# Designing a minibinder against a CdiI immunity protein

The site on this CdiI immunity protein domain-containing protein from Rhodobacterales posed a mixed chemical problem. Aromatic and aliphatic side chains lay among acidic and basic ones, so a binder had to cover nonpolar surface while accommodating charges of both signs. The starting point was a helical minibinder of 74 residues.

Target sequence: MMVDLRTQAWLDDMFIYGGGNVYGPPQLKEEIDARGEWAERFRSNFDHVLAERELTASEYEDRTEISFDTDVEFYDYLAKLHHFLFSDGPMP

Starting binder sequence: PSLFMKALFQALKDITEAFLAKAEAEGKNPKKVRELRNAIERIDMILASDDVNEKPDLLTFEKFTQSVAKIAAQ

Folding the sequences together gives this model.
Amino acid sequence: MMVDLRTQAWLDDMFIYGGGNVYGPPQLKEEIDARGEWAERFRSNFDHVLAERELTASEYEDRTEISFDTDVEFYDYLAKLHHFLFSDGPMP
Amino acid sequence: PSLFMKALFQALKDITEAFLAKAEAEGKNPKKVRELRNAIERIDMILASDDVNEKPDLLTFEKFTQSVAKIAAQ
């Protein structure tokens, strides 16, 4: 029900800088490529989200309006997004 | 965000609110209304932040402005 503070901070960043209604993954990557304290904090929080896997697809949809059929599909997407943003992976 | 960036985002918020009021009055495009409301919420989160680091910057403002314009044109 309630997510921890690091997960909440990551969700807020995804809503502000990564939401499909404003801009998508390439635009978020541009914000990250400027580097600095924000980008390091965002990556750290994203690593936390992936390590804990407490956040559900439903909770993500409630914040971002982006839907996934299952938590498995949600975390597969997040892993691909992480690769795109931080490891020169393909667009998710 | 800096005082300069807050002024820019406040102006964008005012413009976005005008687009929202028009879209609500027309009553024809609920997706447009929802997207305008979401844009206003994002701007409010930026305006409320005490974080003075590198974000938001002019690149962020340009992206938000383009996004609002695209939504308004729907």
């Amino acid at each position: 029900m309630m997510v921890d503070l690091r997960t909440q901070a990551w969700l807020d960043d995804m809503f502000i800088y990564g939401g499909g209604n404003v801009y998508g993954p390439p635009q978020l990557k541009e914000e990250i490529d400027a580097r600095g304290e924000w980008a390091e904090r965002f990556r750290s929080n994203f690593d936390h989200v992936l390590a804990e896997r407490e956040l559900t697809a439903s909770e993500y949809e409630d914040r971002t309006e982006i839907s996934f059929d299952t938590d498995v599909e949600f975390y597969d997407y997040l892993a691909k997004l992480h690769h795109f943003l931080f490891s020169d992976g393909p667009m998710p | 965000p800096s005082l300069f960036m807050k002024a820019l985002f406040q102006a964008l918020k005012d413009i976005t609110e005008a687009f929202l009021a028009k879209a609500e009055a027309e009553g024809k495009n609920p997706k447009k209304v929802r997207e305008l409301r979401n844009a206003i919420e994002r701007i409010d989160m930026i305006l409320a932040s005490d974080d003075v680091n590198e974000k938001p910057d002019l690149l962020t403002f340009e992206k938000f402005t383009q996004s609002v314009a695209k939504i308004a044109a729907q």

All structures and binding effects described here were computed, and none was measured at the bench.

## 1. R42W

Binder R42, in helix 2, lay against target F15, I16 and V22 and hydrogen-bonded to the F15 backbone. With tryptophan in its place, predicted affinity fell sharply, and the binder could not be placed reliably. The rigid indole probably could not reproduce arginine's reach to the backbone.

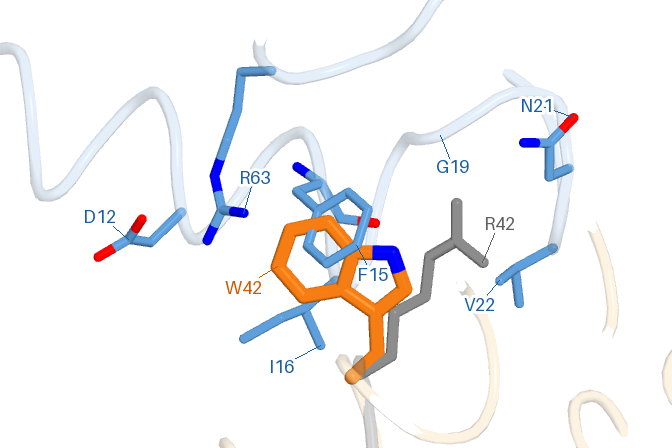
R42W overlaid on the earlier pose, with the old side chain gray, the new one orange, and target F15, I16, V22 and their neighbors blue. Each close-up shows one of several predicted models, with close polar atoms joined by dashes; the text counts only contacts that most of the models share.

## 2. R42P

Proline replaced the same arginine beside target F15 and I16. The calculation strongly disfavored this variant and found no dependable binding arrangement. Proline has no side-chain hydrogen-bond donor, and it may also have distorted helix 2.

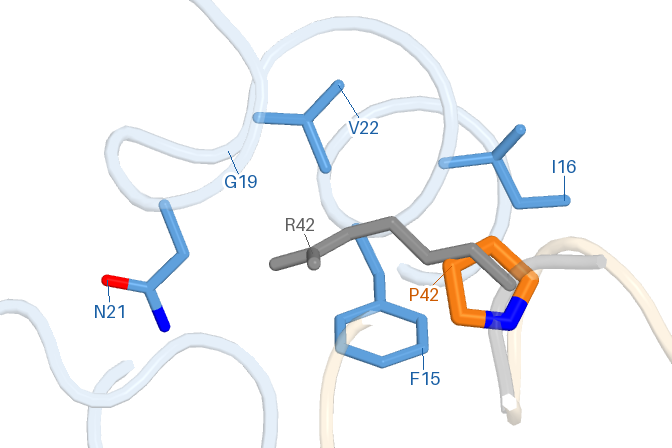
R42P overlaid on the earlier pose, near target F15, I16 and V22.

## 3. D51E

In a binder loop, D51 formed a salt bridge with target R41. Lengthening it to glutamate made predicted affinity rise. E51 kept the same partner, so the extra methylene perhaps let the charges meet with less strain. The change was carried forward.

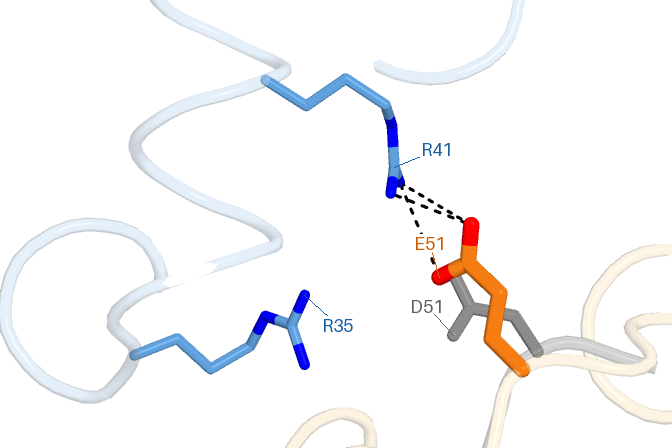
D51E with target R35 and R41.

## 4. K22E

This change reversed the charge of binder K22, a helix 1 residue with no persistent target contact. Predicted affinity stayed about level with that of the best design so far. E22 also lacked a steady partner, which likely explained the indifference, and lysine was retained.

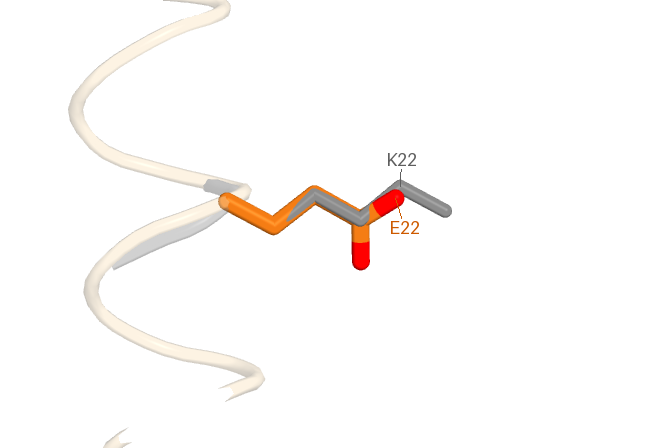
K22E, with no target residue near enough to draw.

## 5. N38Y/Q66F

Aromatic rings replaced two binder amides: N38 in helix 2, which touched target F15 and hydrogen-bonded to E65, and Q66 in helix 3, which grazed target V22. The pair was heavily disfavored by the calculation, and no trustworthy complex emerged. A lost hydrogen bond or crowding by either ring could have been responsible.

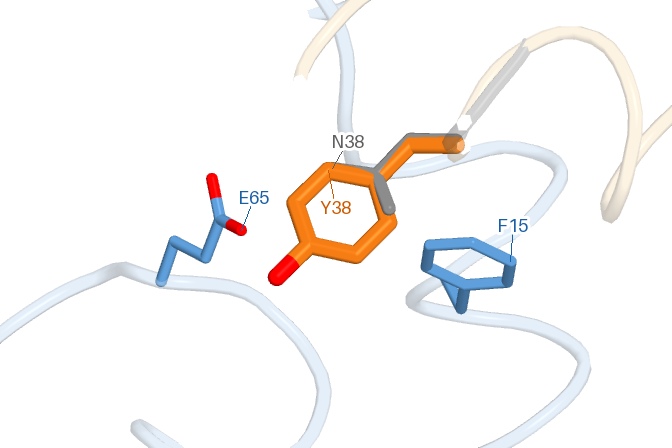
N38Y overlaid on the earlier pose, with target F15 and E65.

## 6. S67L/K70Y

Binder S67 and K70, in helix 3, both met the target loop at N21 and V22, with the serine hydrogen-bonding to N21. When they became leucine and tyrosine, predicted affinity fell steeply and the binding geometry became uncertain. The loop may have needed a small polar partner, although the two changes were not separated.

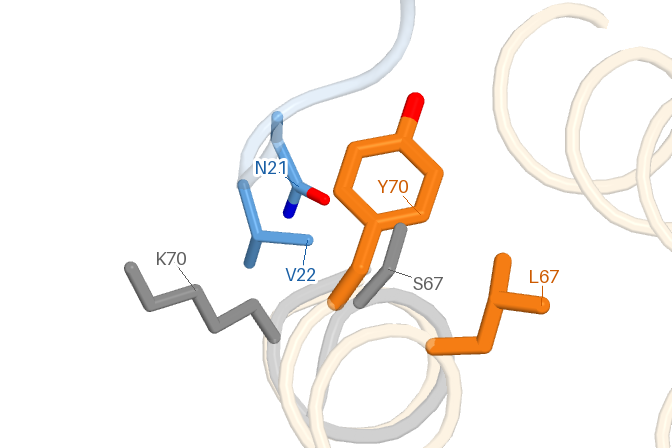
S67L/K70Y overlaid on the earlier pose, beside target N21 and V22.

## 7. R34K/K55E

Binder R34, in helix 2, formed a salt bridge with target E65. Binder K55, in helix 3, paired with target E31 while also lying against R35. The calculation favored changing them to lysine and glutamate, respectively, and both changes were kept.

Binder K34 preserved the bridge, whereas E55 only brushed target R35. Nearby, binder E54 gained hydrogen bonds to the backbone of target E37 and W38. Removing a positive charge beside target R35 may have let this segment resettle, but this variant alone could not assign the credit.

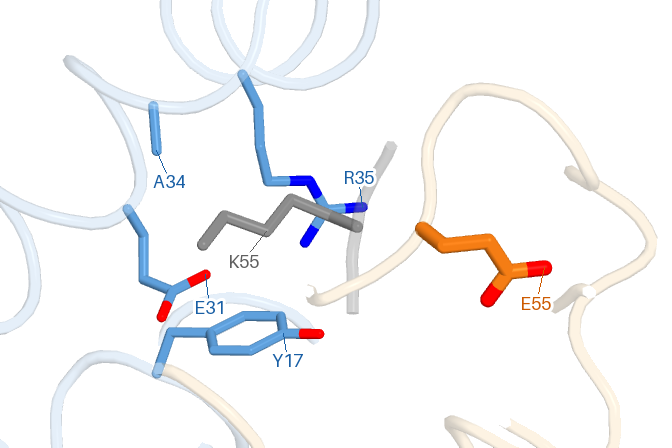
K55E with target Y17, E31, A34 and R35.

## 8. P56Y

Tyrosine replaced binder P56, which sat early in helix 3 and made only glancing contact with target Y17 and R35. A large fall in predicted affinity followed.

Y56 rested against target A34 and R35 and formed a backbone hydrogen bond to R35, which also gained binder D57 and T60 as partners. Binder E54, however, lost its contact with target E37. The contacts did not readily explain so large a fall, though fitting the ring may have strained the segment.

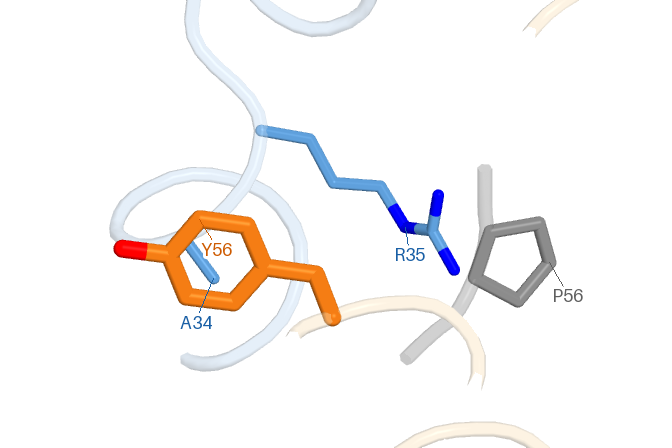
P56Y near target A34 and R35, with the old binder overlaid on the new pose.

## 9. E41F/R42W

Both changes put aromatic residues in helix 2. Binder E41 had touched target F15 and paired with R63, while binder R42 had hydrogen-bonded to the F15 backbone. The variant was strongly disfavored by the calculation and had no reliable bound structure. Since R42W had been damaging alone, it may have accounted for the loss, leaving the effect of E41F unknown.

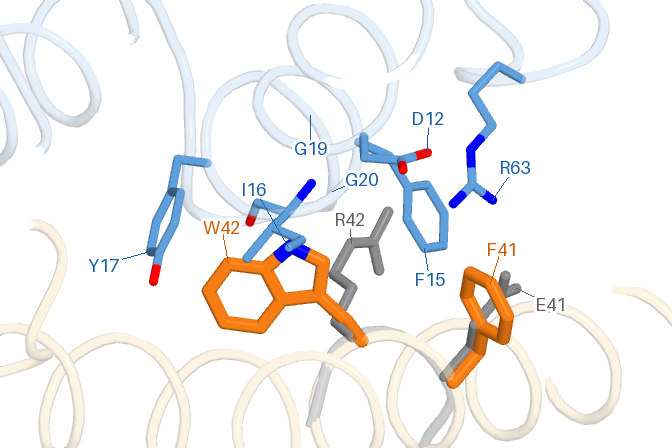
E41F/R42W overlaid on the earlier pose, near target D12, F15, I16 and R63.

## 10. R42M

Methionine, flexible but nonpolar, took the place of binder R42 against target F15 and I16. Predicted affinity fell far below that of the best design so far, and the binder's position was unresolved. Aromatic, cyclic and flexible replacements had all fared poorly, suggesting that arginine's charged, hydrogen-bonding tip mattered.

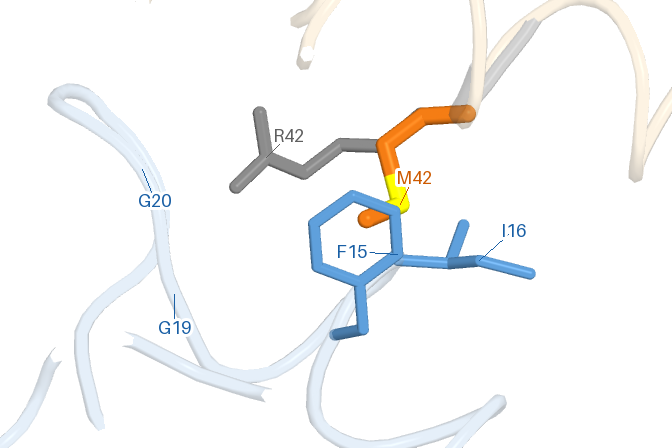
R42M overlaid on the earlier pose, with target F15, I16, G19 and G20.

## 11. P56G

Binder P56, in light contact with target Y17 and R35, became glycine. Predicted affinity rose, making this the best design so far.

G56 formed a backbone hydrogen bond to target R35. Binder N53 gained a hydrogen bond to the target A34 backbone and contact with R35, although binder E54 lost its bond to target E37 and binder I46 left target I16. Tyrosine had also made a backbone bond to R35, so that bond alone was an unlikely explanation. Glycine's small size and flexibility probably let the adjoining loop fit more closely.

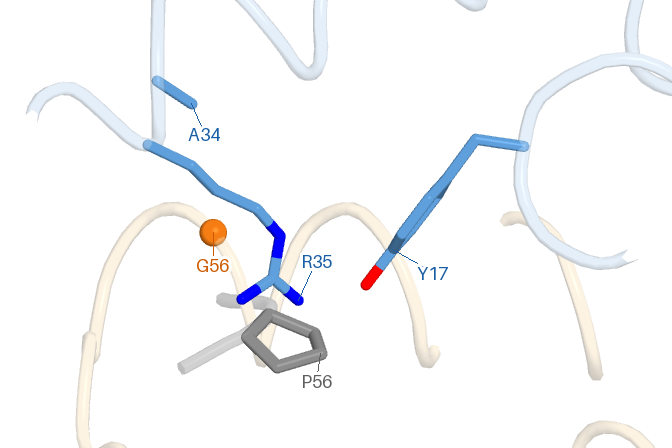
P56G with target Y17, A34 and R35.

## 12. L59R/I71Q

Two nonpolar residues of binder helix 3 became polar: L59, which lay across target E30 and E31, and I71, which skimmed target N21. The calculation disfavored the combination.

R59 paired with target E31 but also approached the positive R35, while Q71 remained peripheral. Binder N53, E55 and T60 lost packing against target R35, A34 and Y17, respectively. Repulsion and looser packing may have outweighed the new salt bridge, though neither change was tested alone.

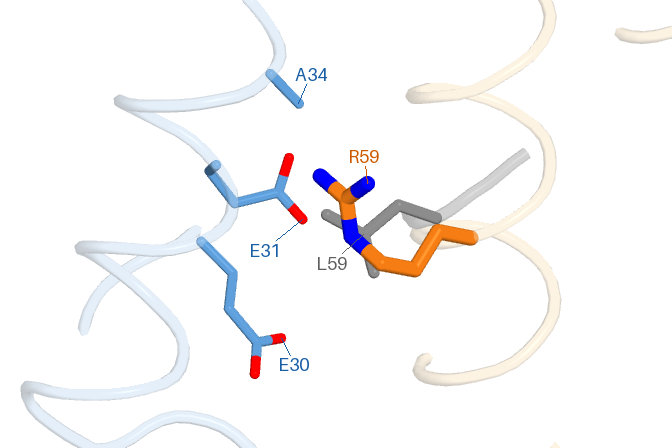
L59R with target E30, E31 and A34.

## 13. K34R

Binder K34, salt-bridged to target E65, reverted to arginine. Predicted affinity was essentially unchanged, and lysine stayed. Arginine made the same bridge, so either base appeared adequate. By inference, K55E had probably supplied the gain in variant 7.

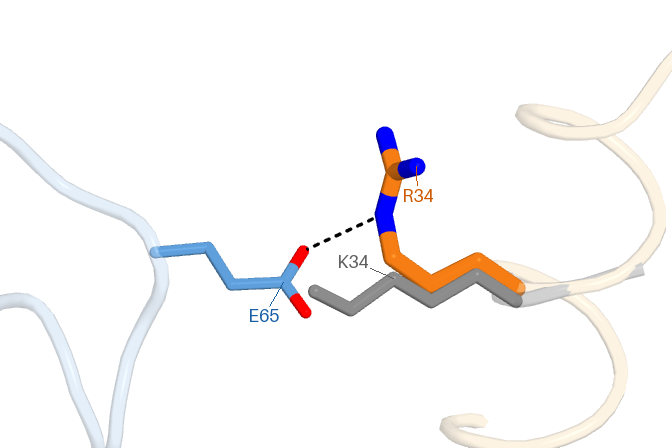
K34R with target E65.

## 14. E41N/M45E

This variant neutralized binder E41, the partner of target R63, and placed a charge at binder M45, which covered target D12, F15 and I16 from helix 2. Predicted affinity fell greatly, with no credible placement of the binder. Plausible causes were the missing salt bridge and an acid pressed against nonpolar surface beside the target's acidic D12.

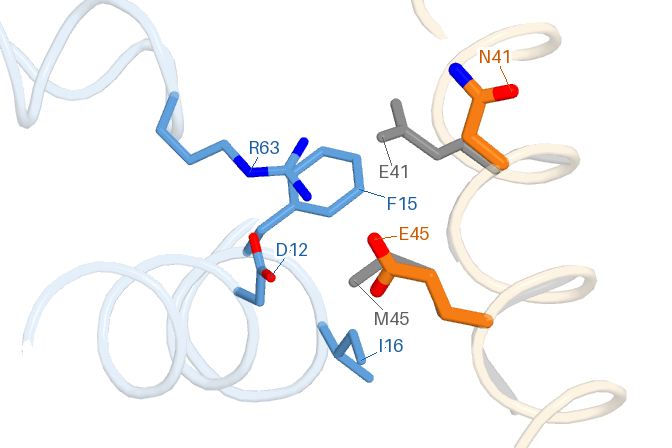
E41N/M45E overlaid on the earlier pose, with target D12, F15, I16 and R63.

## 15. M45L/F64V

Branched aliphatic residues replaced binder M45, against target D12, F15 and I16, and binder F64, which reached target I16 and Y23 from helix 3. The calculation disfavored them by a wide margin.

L45 no longer met target D12, and V64 kept only a faint contact with Y23. New contacts from binder I46 to target I16 and binder K63 to target Q27 apparently did not compensate. One or both shorter side chains likely left the nonpolar surface poorly covered.

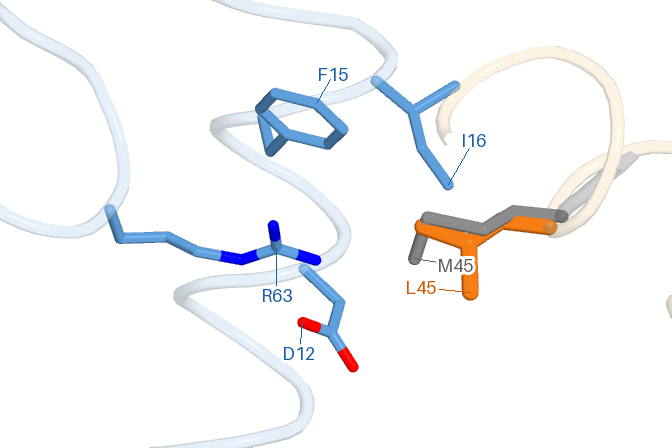
M45L with target D12, F15, I16 and R63.

## 16. N53D/F64Y

Binder N53, the loop residue touching target R35 and bonded to the A34 backbone, became aspartate, while binder F64, against target I16 and Y23, gained a hydroxyl. Predicted affinity fell drastically, and the complex could not be modelled with confidence. Aspartate lacks the amide's hydrogen-bond donor, and burying a hydroxyl is costly, so either change could have caused the fall.

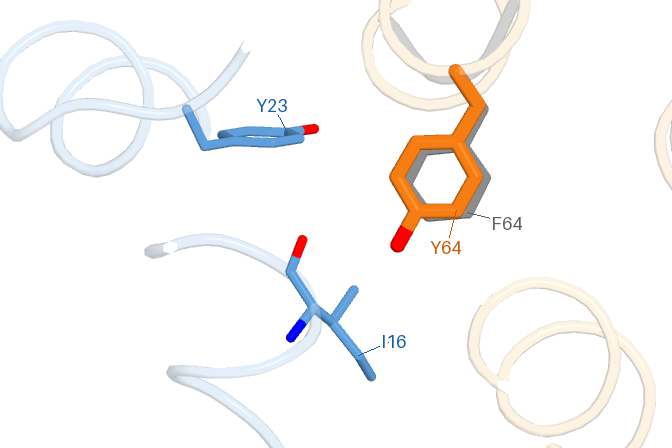
F64Y overlaid on the earlier pose, with target I16 and Y23.

## What the target wants from a binder

The best design overall was variant 11, carrying R34K/D51E/K55E/P56G. Its predicted affinity was far above that of the start, and its interface was modelled with confidence.

Final binder sequence: PSLFMKALFQALKDITEAFLAKAEAEGKNPKKVKELRNAIERIDMILASDEVNEEGDLLTFEKFTQSVAKIAAQ

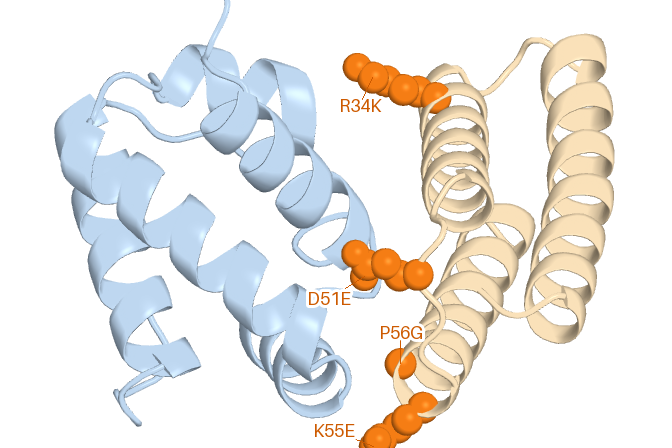
The final complex, with the target pale blue, the binder pale orange and the side chains that differ from the start as orange spheres.

The predictions favored a center in which binder R42, M45 and F64 covered target F15, I16 and Y23. This meant arginine at 42 to reach the target backbone and, judging from paired changes, a long nonpolar side chain at 45 and phenylalanine at 64. Around that center, they favored complementary charges: either base at binder 34 for target E65, and glutamates at binder 41 and 51 for target R63 and R41. Binder N38, N53 and S67 supplied hydrogen bonds, though none was tested singly. Near target A34 and R35, the preference was for glycine at binder 56 and probably glutamate at 55.

The calculations argued against replacing binder R42 or adding bulk at 56. Less specifically, paired changes warned against shortening or adding polarity to the central nonpolar residues, enlarging the small polar ones, and placing a positive charge beside target R35.